A helical minibinder on a cyclophilin-like domain

The surface covered by the binder belonged to a cyclophilin-like domain-containing protein from Bacillota. It was made of strands and connecting loops, where tyrosines, a phenylalanine and a tryptophan lay among polar and charged side chains. The binder, a chain of 92 residues, met this surface with two helices. No experiments were involved, and all structures and outcomes were computational predictions.

Target sequence: MKKKFFVFLILVGLGTVLLRNENTQTQKERGENEMKKITLKIGNREFTAHLENNETVTEWMNLLPLTIEMEDYSGFEKVGSLTMNLSRNDHQTTTKPGDIVLYNGNQIVIFYGSNSWSYTKIGAIDDMSGWKETLGNGNVIVTFSAKEDNQ

Starting binder sequence: SLEEYDEILEELDELTEAVIEFGAAVGNAINEQEEEALEELEEEGLDTEEAVEEVKEYFRGIIDAAGDAQMAINKSIGKAREATRKAKKAAQ

This is the structural model for those sequences.
């Protein structure tokens, strides 16, 4: 009885600690220690993005590397089309600069402003230094690659 | 004048903000209607896996159509902004 209760408290405590560590670690290590990461190459700059943990991201990673010409929409987002549809897990999302999402299963959208719409979250840029400036006005060519491809 | 180009860019910024706010309101309203439809399905005892999926597919179609319209408007605003910047640069 005490052994089972003690093991249960350890498991519950471990679960609570894992949830707290995940929550604290997510806040403390936001953008730096995510297990899955990608690189965005844009002109002479490279950016690292952390990824969400969902089926869409799994499918996305299987398509990398990808080079996409992304078109500027309305001064807050760049939009590029995929040649196929990915699984969708859409939610009403208010985006922030640095967010990377999937729209309608077949368009990658990267933000340097904000919008509120139904998106599948893919990830977000870790270090925003120079992000807006690198995206600039007009179209950009972005190469997405897995950060650990040459492991 | 250069000042007139800046006023056009500012007006395009205001239009962008209006489109964003309208889009958010539309998206929220569609999501609320979907939620209500799914609740009614459950209350009627008709919430089979197939019926729930049909309701979700129907509202996804509405969301996508409205989203495509917003994207088209945003693309057009983007083109207007680019054209205005080029004209301003040429006038300098």
């Amino acid at each position: 009885m005490k052994k089972k209760f003690f093991v249960f408290l350890i498991l519950v405590g471990l679960g609570t600690v894992l949830l707290r560590n995940e929550n604290t670690q997510t806040q403390k290590e936001r953008g730096e220690n995510e297990m899955k990461k990608i690189t965005l190459k844009i002109g002479n700059r490279e950016f690292t993005a952390h990824l969400e943990n969902n089926e869409t991201v799994t499918e996305w990673m299987n398509l990398l590397p990808l080079t996409i010409e992304m078109e500027d929409y309305s001064g807050f987002e760049k939009v590029g089309s995929l040649t196929m549809n990915l699984s969708r897990n859409d939610h009403q999302t208010t985006t922030k600069p640095g967010d990377i999402v999937l729209y309608n299963g077949n368009q990658i959208v990267i933000f340097y402003g904000s919008n509120s719409w139904s998106y599948t979250k893919i990830g977000a840029i870790d270090d925003m230094s120079g992000w807006k400036e690198t995206l600039g006005n007009g179209n950009v060519i972005v190469t997405f690659s897995a950060k650990e491809d040459n492991q | 004048s250069l000042e007139e180009y800046d006023e056009i860019l500012e007006e395009l910024d205001e239009l962008t903000e209006a489109v964003i706010e309208f889009g958010a309101a539309v998206g929220n309203a569609i999501n609320e209607q979907e939620e209500e439809a799914l609740e009614e399905l459950e209350e009627e005892g008709l919430d089979t896996e197939e019926a729930v999926e049909e309701v979700k597919e129907y509202f996804r179609g509405i969301i996508d159509a409205a989203g495509d319209a917003q994207m088209a408007i945003n693309k057009s605003i983007g083109k207007a902004r680019e054209a205005t910047r080029k004209a301003k640069k040429a006038a300098q």

Each mutant was made from the best design so far, called the incumbent, and compared with it. Residues of the target are identified as such, and all others belong to the binder.

The first mutant combined G67->T and R81->M, both in helix 2. The backbone of G67 had hydrogen-bonded to target Y103, and R81 had hydrogen-bonded to the backbone of target S74. The pair greatly weakened predicted affinity, and the starting design remained the incumbent. No reliable pose emerged. A branched threonine may have crowded a close backbone approach, and methionine could not donate arginine's hydrogen bond, but the two effects could not be separated.

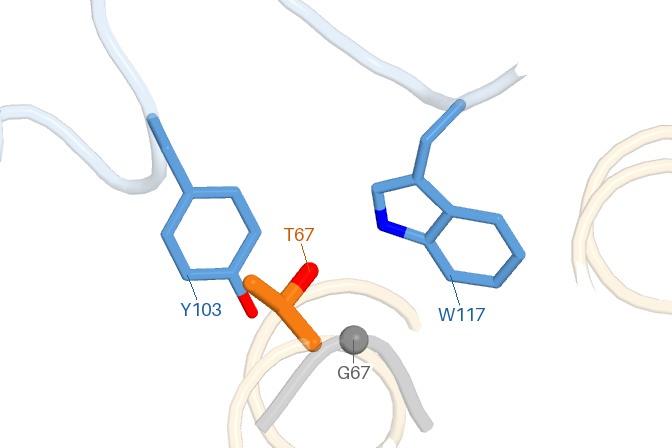
G67->T near target Y103 and W117, laid onto the incumbent's pose, with the old residue gray, the new one orange and target residues blue. Here and below, any dashes link polar atoms that lie close in one sampled model; some don't hold up in repeat predictions, and the text doesn't count them.

The next mutant paired I20->F in helix 1 with N74->E in helix 2. I20 had rested against target F76 and N115. N74 had touched target Y73, S74 and F76, with a hydrogen bond between its backbone and that of the serine. Predicted binding worsened sharply, and both substitutions were dropped. The binder could not be placed with confidence. Both positions bordered target F76, so added bulk or a partly buried charge could have disturbed the same patch.

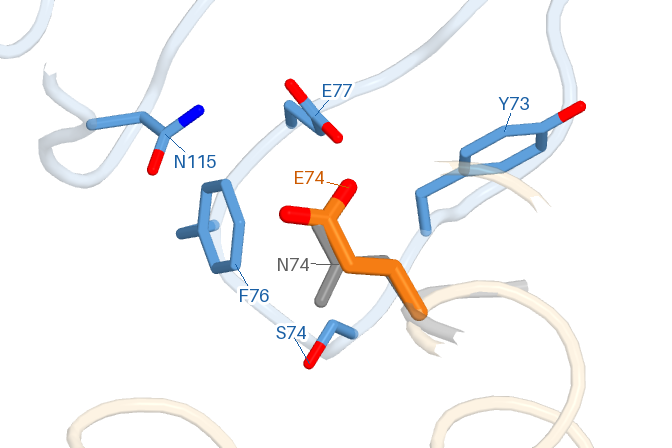
N74->E overlaid on the incumbent's pose, with target Y73, S74, F76, E77 and N115.

D68->E lengthened an acidic residue of helix 2 that had hydrogen-bonded to target Y103 through both backbone and side chain. Carrying it, the modelled complex appeared less stable than the incumbent, which was kept. E68 retained only the backbone bond. The pose shifted, D64 lost its own backbone bond to target Y103, and K75 no longer packed against target E71. The extra methylene probably carried the carboxylate out of hydrogen-bonding position.

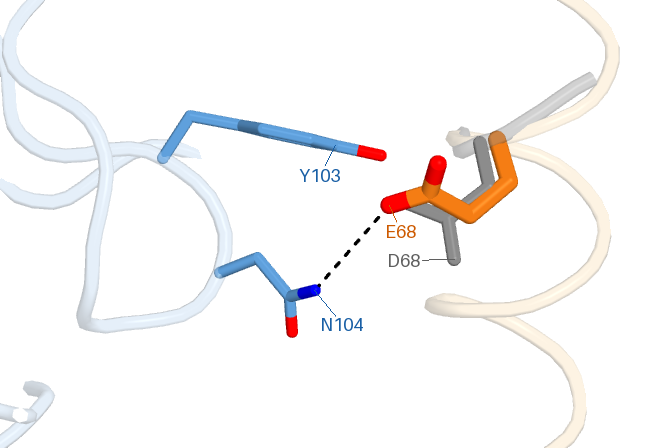
D68->E beside target Y103 and N104.

D64->L and G67->L put two leucines on the same stretch of helix 2. Both old residues had made backbone hydrogen bonds to target Y103, and D64 had also formed a salt bridge with target R88 while lying near the like charge of target D90. The model indicated a much weaker interface, and the incumbent stood. With no dependable pose, the cause remained open. Leucine removed any repulsion between the aspartates, but it also forfeited the salt bridge, and in place of glycine it may have lacked room.

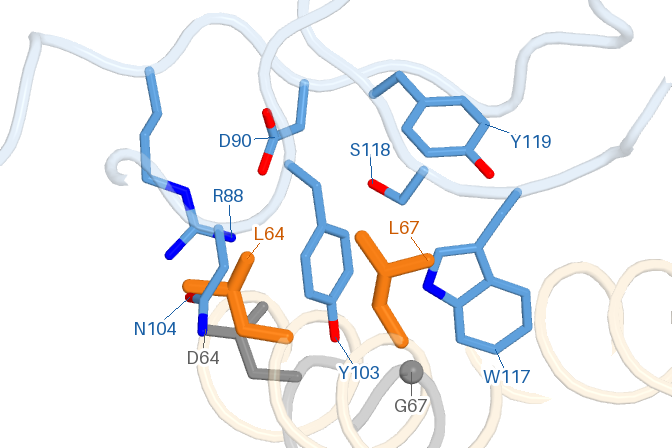
D64->L and G67->L overlaid on the incumbent's pose, with target residues including R88, D90, Y103 and W117.

Another helix 2 mutant joined D64->P to M71->I. D64 was the salt-bridge partner of target R88, and M71 had lain against target Y73, V79 and Y103. The substitutions seemed to hurt predicted binding badly and were discarded. The binder's position became uncertain. Proline removed a charge and could have distorted the helix, while the branched isoleucine may have fitted poorly where a flexible methionine had reached between target side chains.

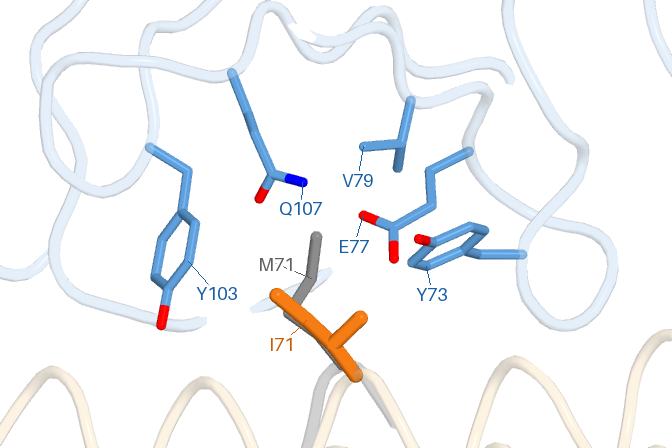
M71->I overlaid on the incumbent's pose, with target Y73, E77, V79, Y103 and Q107.

G27->L in helix 1 came with Q70->P in helix 2. G27 had only grazed target Q92 and W117, and Q70 had similarly faint contact with target N115 and W117. For this mutant, predicted affinity rose, and it became the incumbent with both substitutions. L27 lay against target Q92, W117 and S118, whereas P70 made no lasting contact. The pose shifted, at the cost of the hydrogen bonds from D64 and D68 to target Y103. Leucine plausibly filled space beside the tryptophan ring, although proline may also have contributed by reshaping its helix.

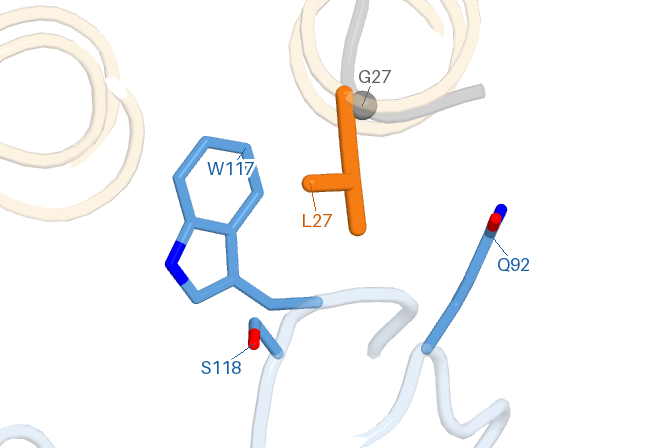
G27->L with target Q92, W117 and S118, the old binder laid onto the new pose.

I20->S in helix 1 was then combined with V55->L in helix 2. In the incumbent, I20 touched target F76, and V55 had no regular partner on the target. The pair weakened predicted affinity and was not retained. S20 hydrogen-bonded to target N115, while L55 still made no steady contact. In the shifted pose, G67, M71 and N74 regained contacts with target Y103, V79 and Y73, respectively. These gains did not explain the decline, which may have reflected the loss of nonpolar cover on target F76.

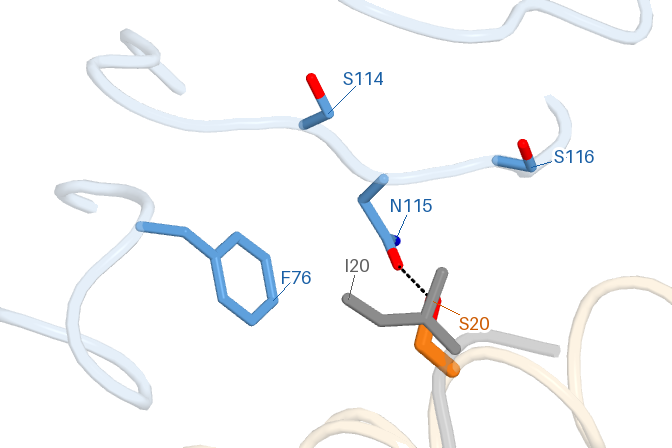
I20->S with target F76, S114, N115 and S116.

L27->K and A66->T altered both helices near target W117. L27 had packed against that residue and target Q92 and S118, while A66 had just brushed the tryptophan. Predicted binding worsened greatly, so leucine and alanine stayed. No trustworthy arrangement was found. Partly burying a lysine charge would be costly, and threonine might have crowded the ring or been less suited to the helix.

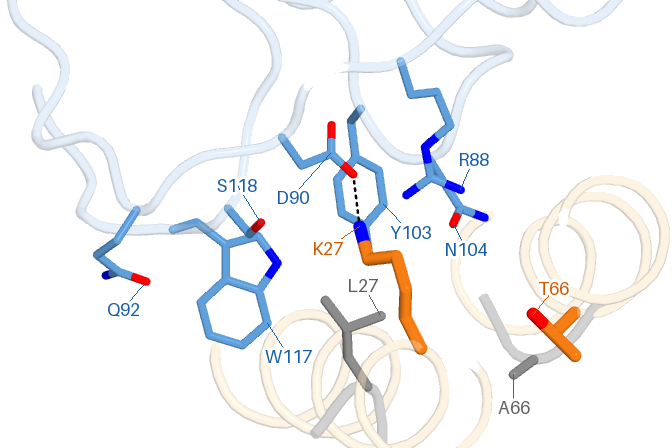
L27->K and A66->T with target residues including Q92, Y103, W117 and S118.

N74->F changed a single helix 2 residue, which by then touched only target S74. With this substitution, the modelled complex appeared more stable, and the mutant became the incumbent. F74 kept the contact with target S74 and added one with target F76. Elsewhere, E40 came against target K4. The gain belonged to this one substitution, most likely because a phenyl ring offered the target's phenylalanine a broad nonpolar partner.

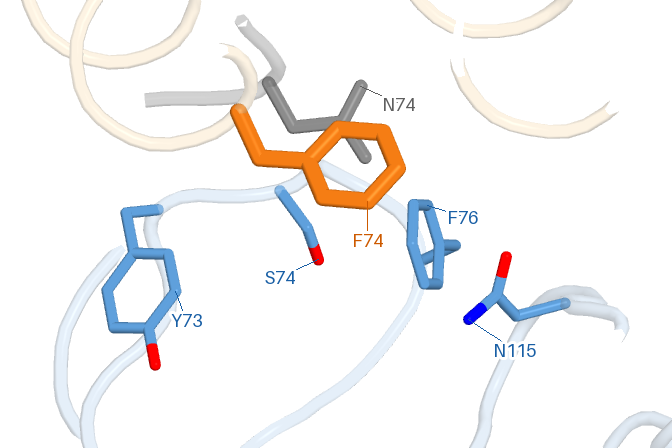
N74->F with target Y73, S74, F76 and N115.

Y58->S and R60->K followed, both in helix 2. Y58 had rested on I10 and L14 of the target's amino-terminal helix, and R60 had lain against target R88 despite their shared positive charge. The model predicted a far weaker interface, and neither substitution was kept. The mutant had no well-defined pose. Since lysine preserved the charge, losing a large ring from a hydrophobic patch seemed the likelier cause, though it was not tested alone.

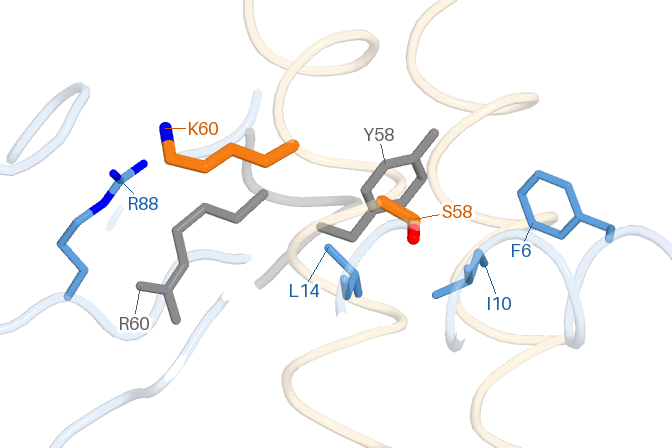
Y58->S and R60->K overlaid on the incumbent's pose, with target F6, I10, L14 and R88.

E44->F in helix 1 was paired with I63->K in helix 2. E44 had touched target K4 and formed a salt bridge with it, while I63 had leaned on target W117. The substitutions seemed very harmful to predicted binding, and the incumbent was unchanged. New contacts could not be assigned reliably. Either mismatch might have sufficed, since one took an acid away from a lysine and the other replaced a hydrophobic contact with a charged residue.

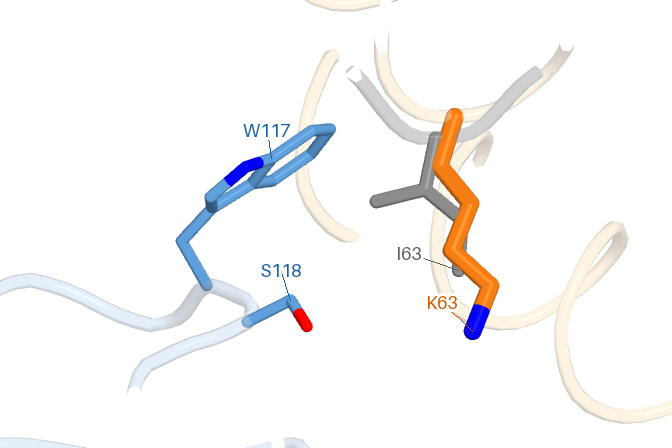
I63->K overlaid on the incumbent's pose, with target W117 and S118.

N31->H in helix 1 came with R81->S in helix 2. N31 had hydrogen-bonded to target Q92, and R81 now only skimmed target Y73, S74 and G75. Predicted affinity fell steeply, and the mutant was set aside. It yielded no convincing pose. Histidine may have been unable to reproduce the amide's hydrogen-bond geometry, or the arginine may have mattered more than its light contacts suggested.

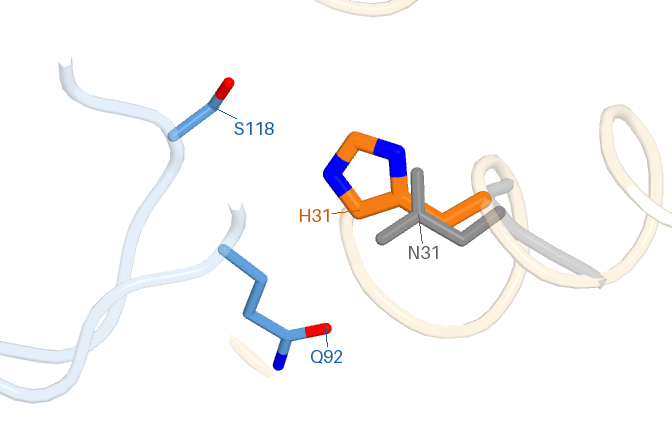
N31->H overlaid on the incumbent's pose, with target Q92 and S118.

E40->Q neutralized an acid in helix 1, and F74->Y added a hydroxyl to the ring in helix 2. E40 had touched target K3, K4 and V7, and F74 had touched target S74 and F76. Together they weakened predicted affinity severely, and the incumbent was retained. The binder could not be positioned reliably. The hydroxyl may have lacked room or a polar partner, and glutamine would have given up any attraction to the nearby target lysines.

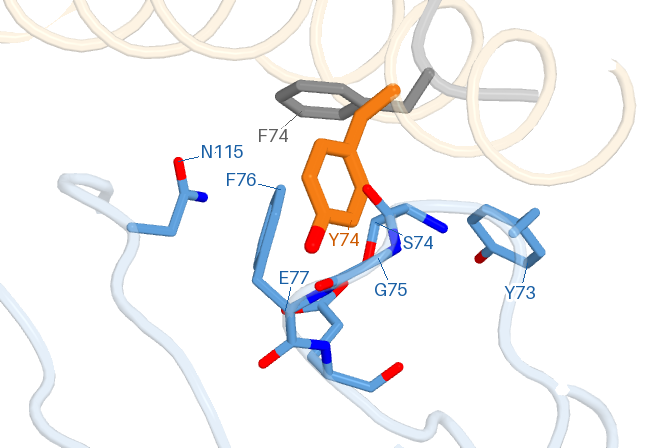
F74->Y overlaid on the incumbent's pose, with target residues including Y73, S74, G75 and F76.

E36->K in helix 1 was combined with R60->L in helix 2. E36 had touched target K3, and R60 had sat against the like-charged target R88. Predicted binding held about level, so the incumbent stayed. K36 made no persistent contact, while L60 still packed against target R88. T16 gained contact with target S74, and Y58 lost contact with target L14. Relief of repulsion may have offset the losses, or neither substitution mattered much. Arginine itself appeared dispensable at position 60, which added to the earlier suspicion of Y58->S.

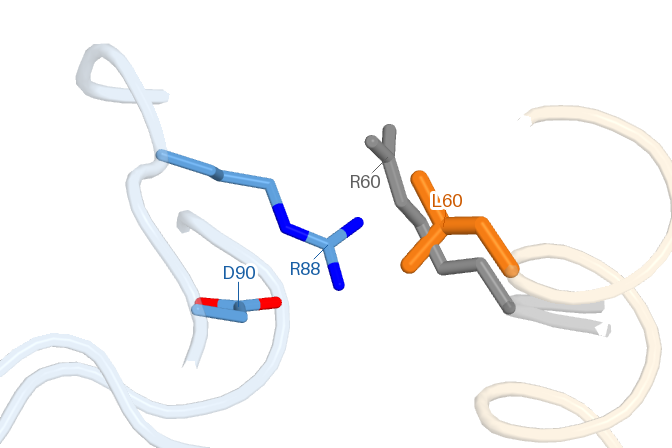
R60->L beside target R88 and D90.

T16->I altered a helix 1 residue that had rested on target F76. The modelled complex appeared far less stable than the incumbent, and threonine was kept. No credible pose remained to explain the loss. However, T16 had hydrogen-bonded to target S74 in the starting design, suggesting that this site suited a small hydroxyl-bearing side chain better than a larger hydrocarbon.

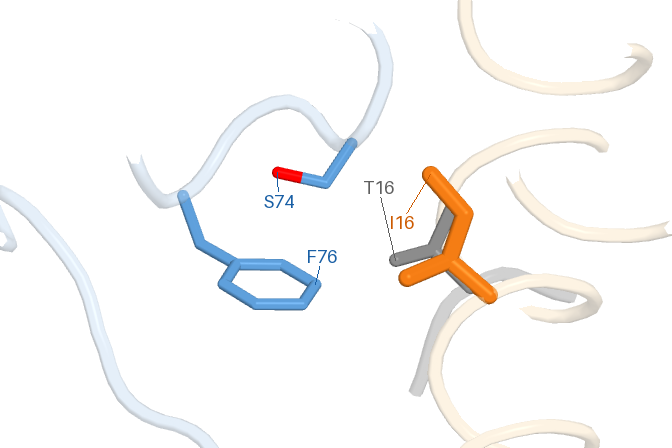
T16->I overlaid on the incumbent's pose, with target S74 and F76.

N28->E in helix 1 was paired with E53->V in helix 2. N28 had hydrogen-bonded to target Q92, whereas E53 had made no consistent contact. The model indicated a stronger interface, and both substitutions passed into the incumbent. E28 had no steady partner, and V53 only just reached target L19. Elsewhere, E43 formed a salt bridge with target K3, V55 met target I10, and T16 met target S74. The E40 contact and E44 salt bridge with target K4 were lost, as was the Y58 contact with target L14. The new residues' own contacts did not explain the gain, which may have come from a resettling along the target's amino-terminal helix.

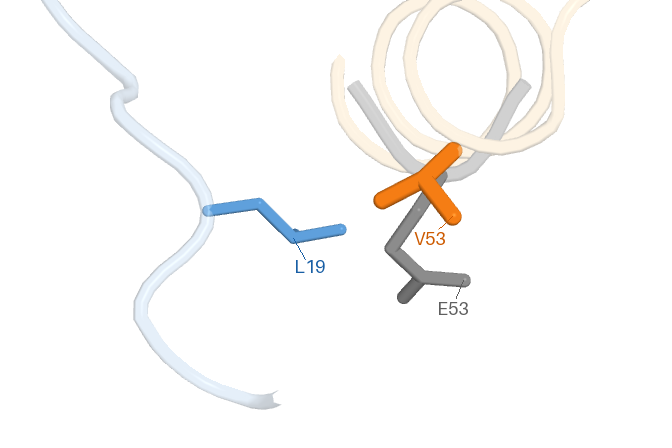
E53->V beside target L19.

This mutant was the best design overall, with far better predicted binding than the start and a confidently modelled interface. It carried G27->L, N28->E, E53->V, Q70->P and N74->F.

Final binder sequence: SLEEYDEILEELDELTEAVIEFGAAVLEAINEQEEEALEELEEEGLDTEEAVVEVKEYFRGIIDAAGDAPMAIFKSIGKAREATRKAKKAAQ

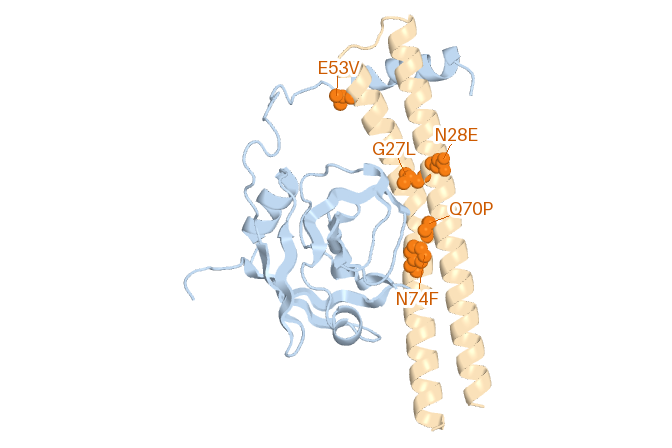
The whole final complex, with the target pale blue, the binder pale orange and side chains that differ from the start as orange spheres.

The predictions favored nonpolar side chains against the target's aromatic residues. I20 and F74 covered target F76, L27, I63 and A66 gathered on target W117, and M71 spanned target Y73, V79 and Y103. Of the adopted substitutions, only phenylalanine at 74 was shown to help on its own. The favored polar framework comprised T16 bonded to target S74, N31 to target Q92 and the G67 backbone to target Y103, with salt bridges from D64 to target R88 and from K75 to target E71. Along the target's amino-terminal helix, the best design set the acids E40 and E43 near target K3, and the hydrophobic A37, L41, V55 and F59 against target F6 and I10.

The clearest predicted liabilities were isoleucine at 16 and the longer acid at 68, each tested singly. Paired substitutions argued more tentatively against lysine beside target W117, bulk at 67, serine or phenylalanine at 20, glutamate or tyrosine at 74, and the removal of N31, Y58, D64, M71 or R81. Overall, the predictions favored closely fitted hydrophobic side chains on the target's rings, with small or polar residues kept at the hydrogen-bonding sites beside them.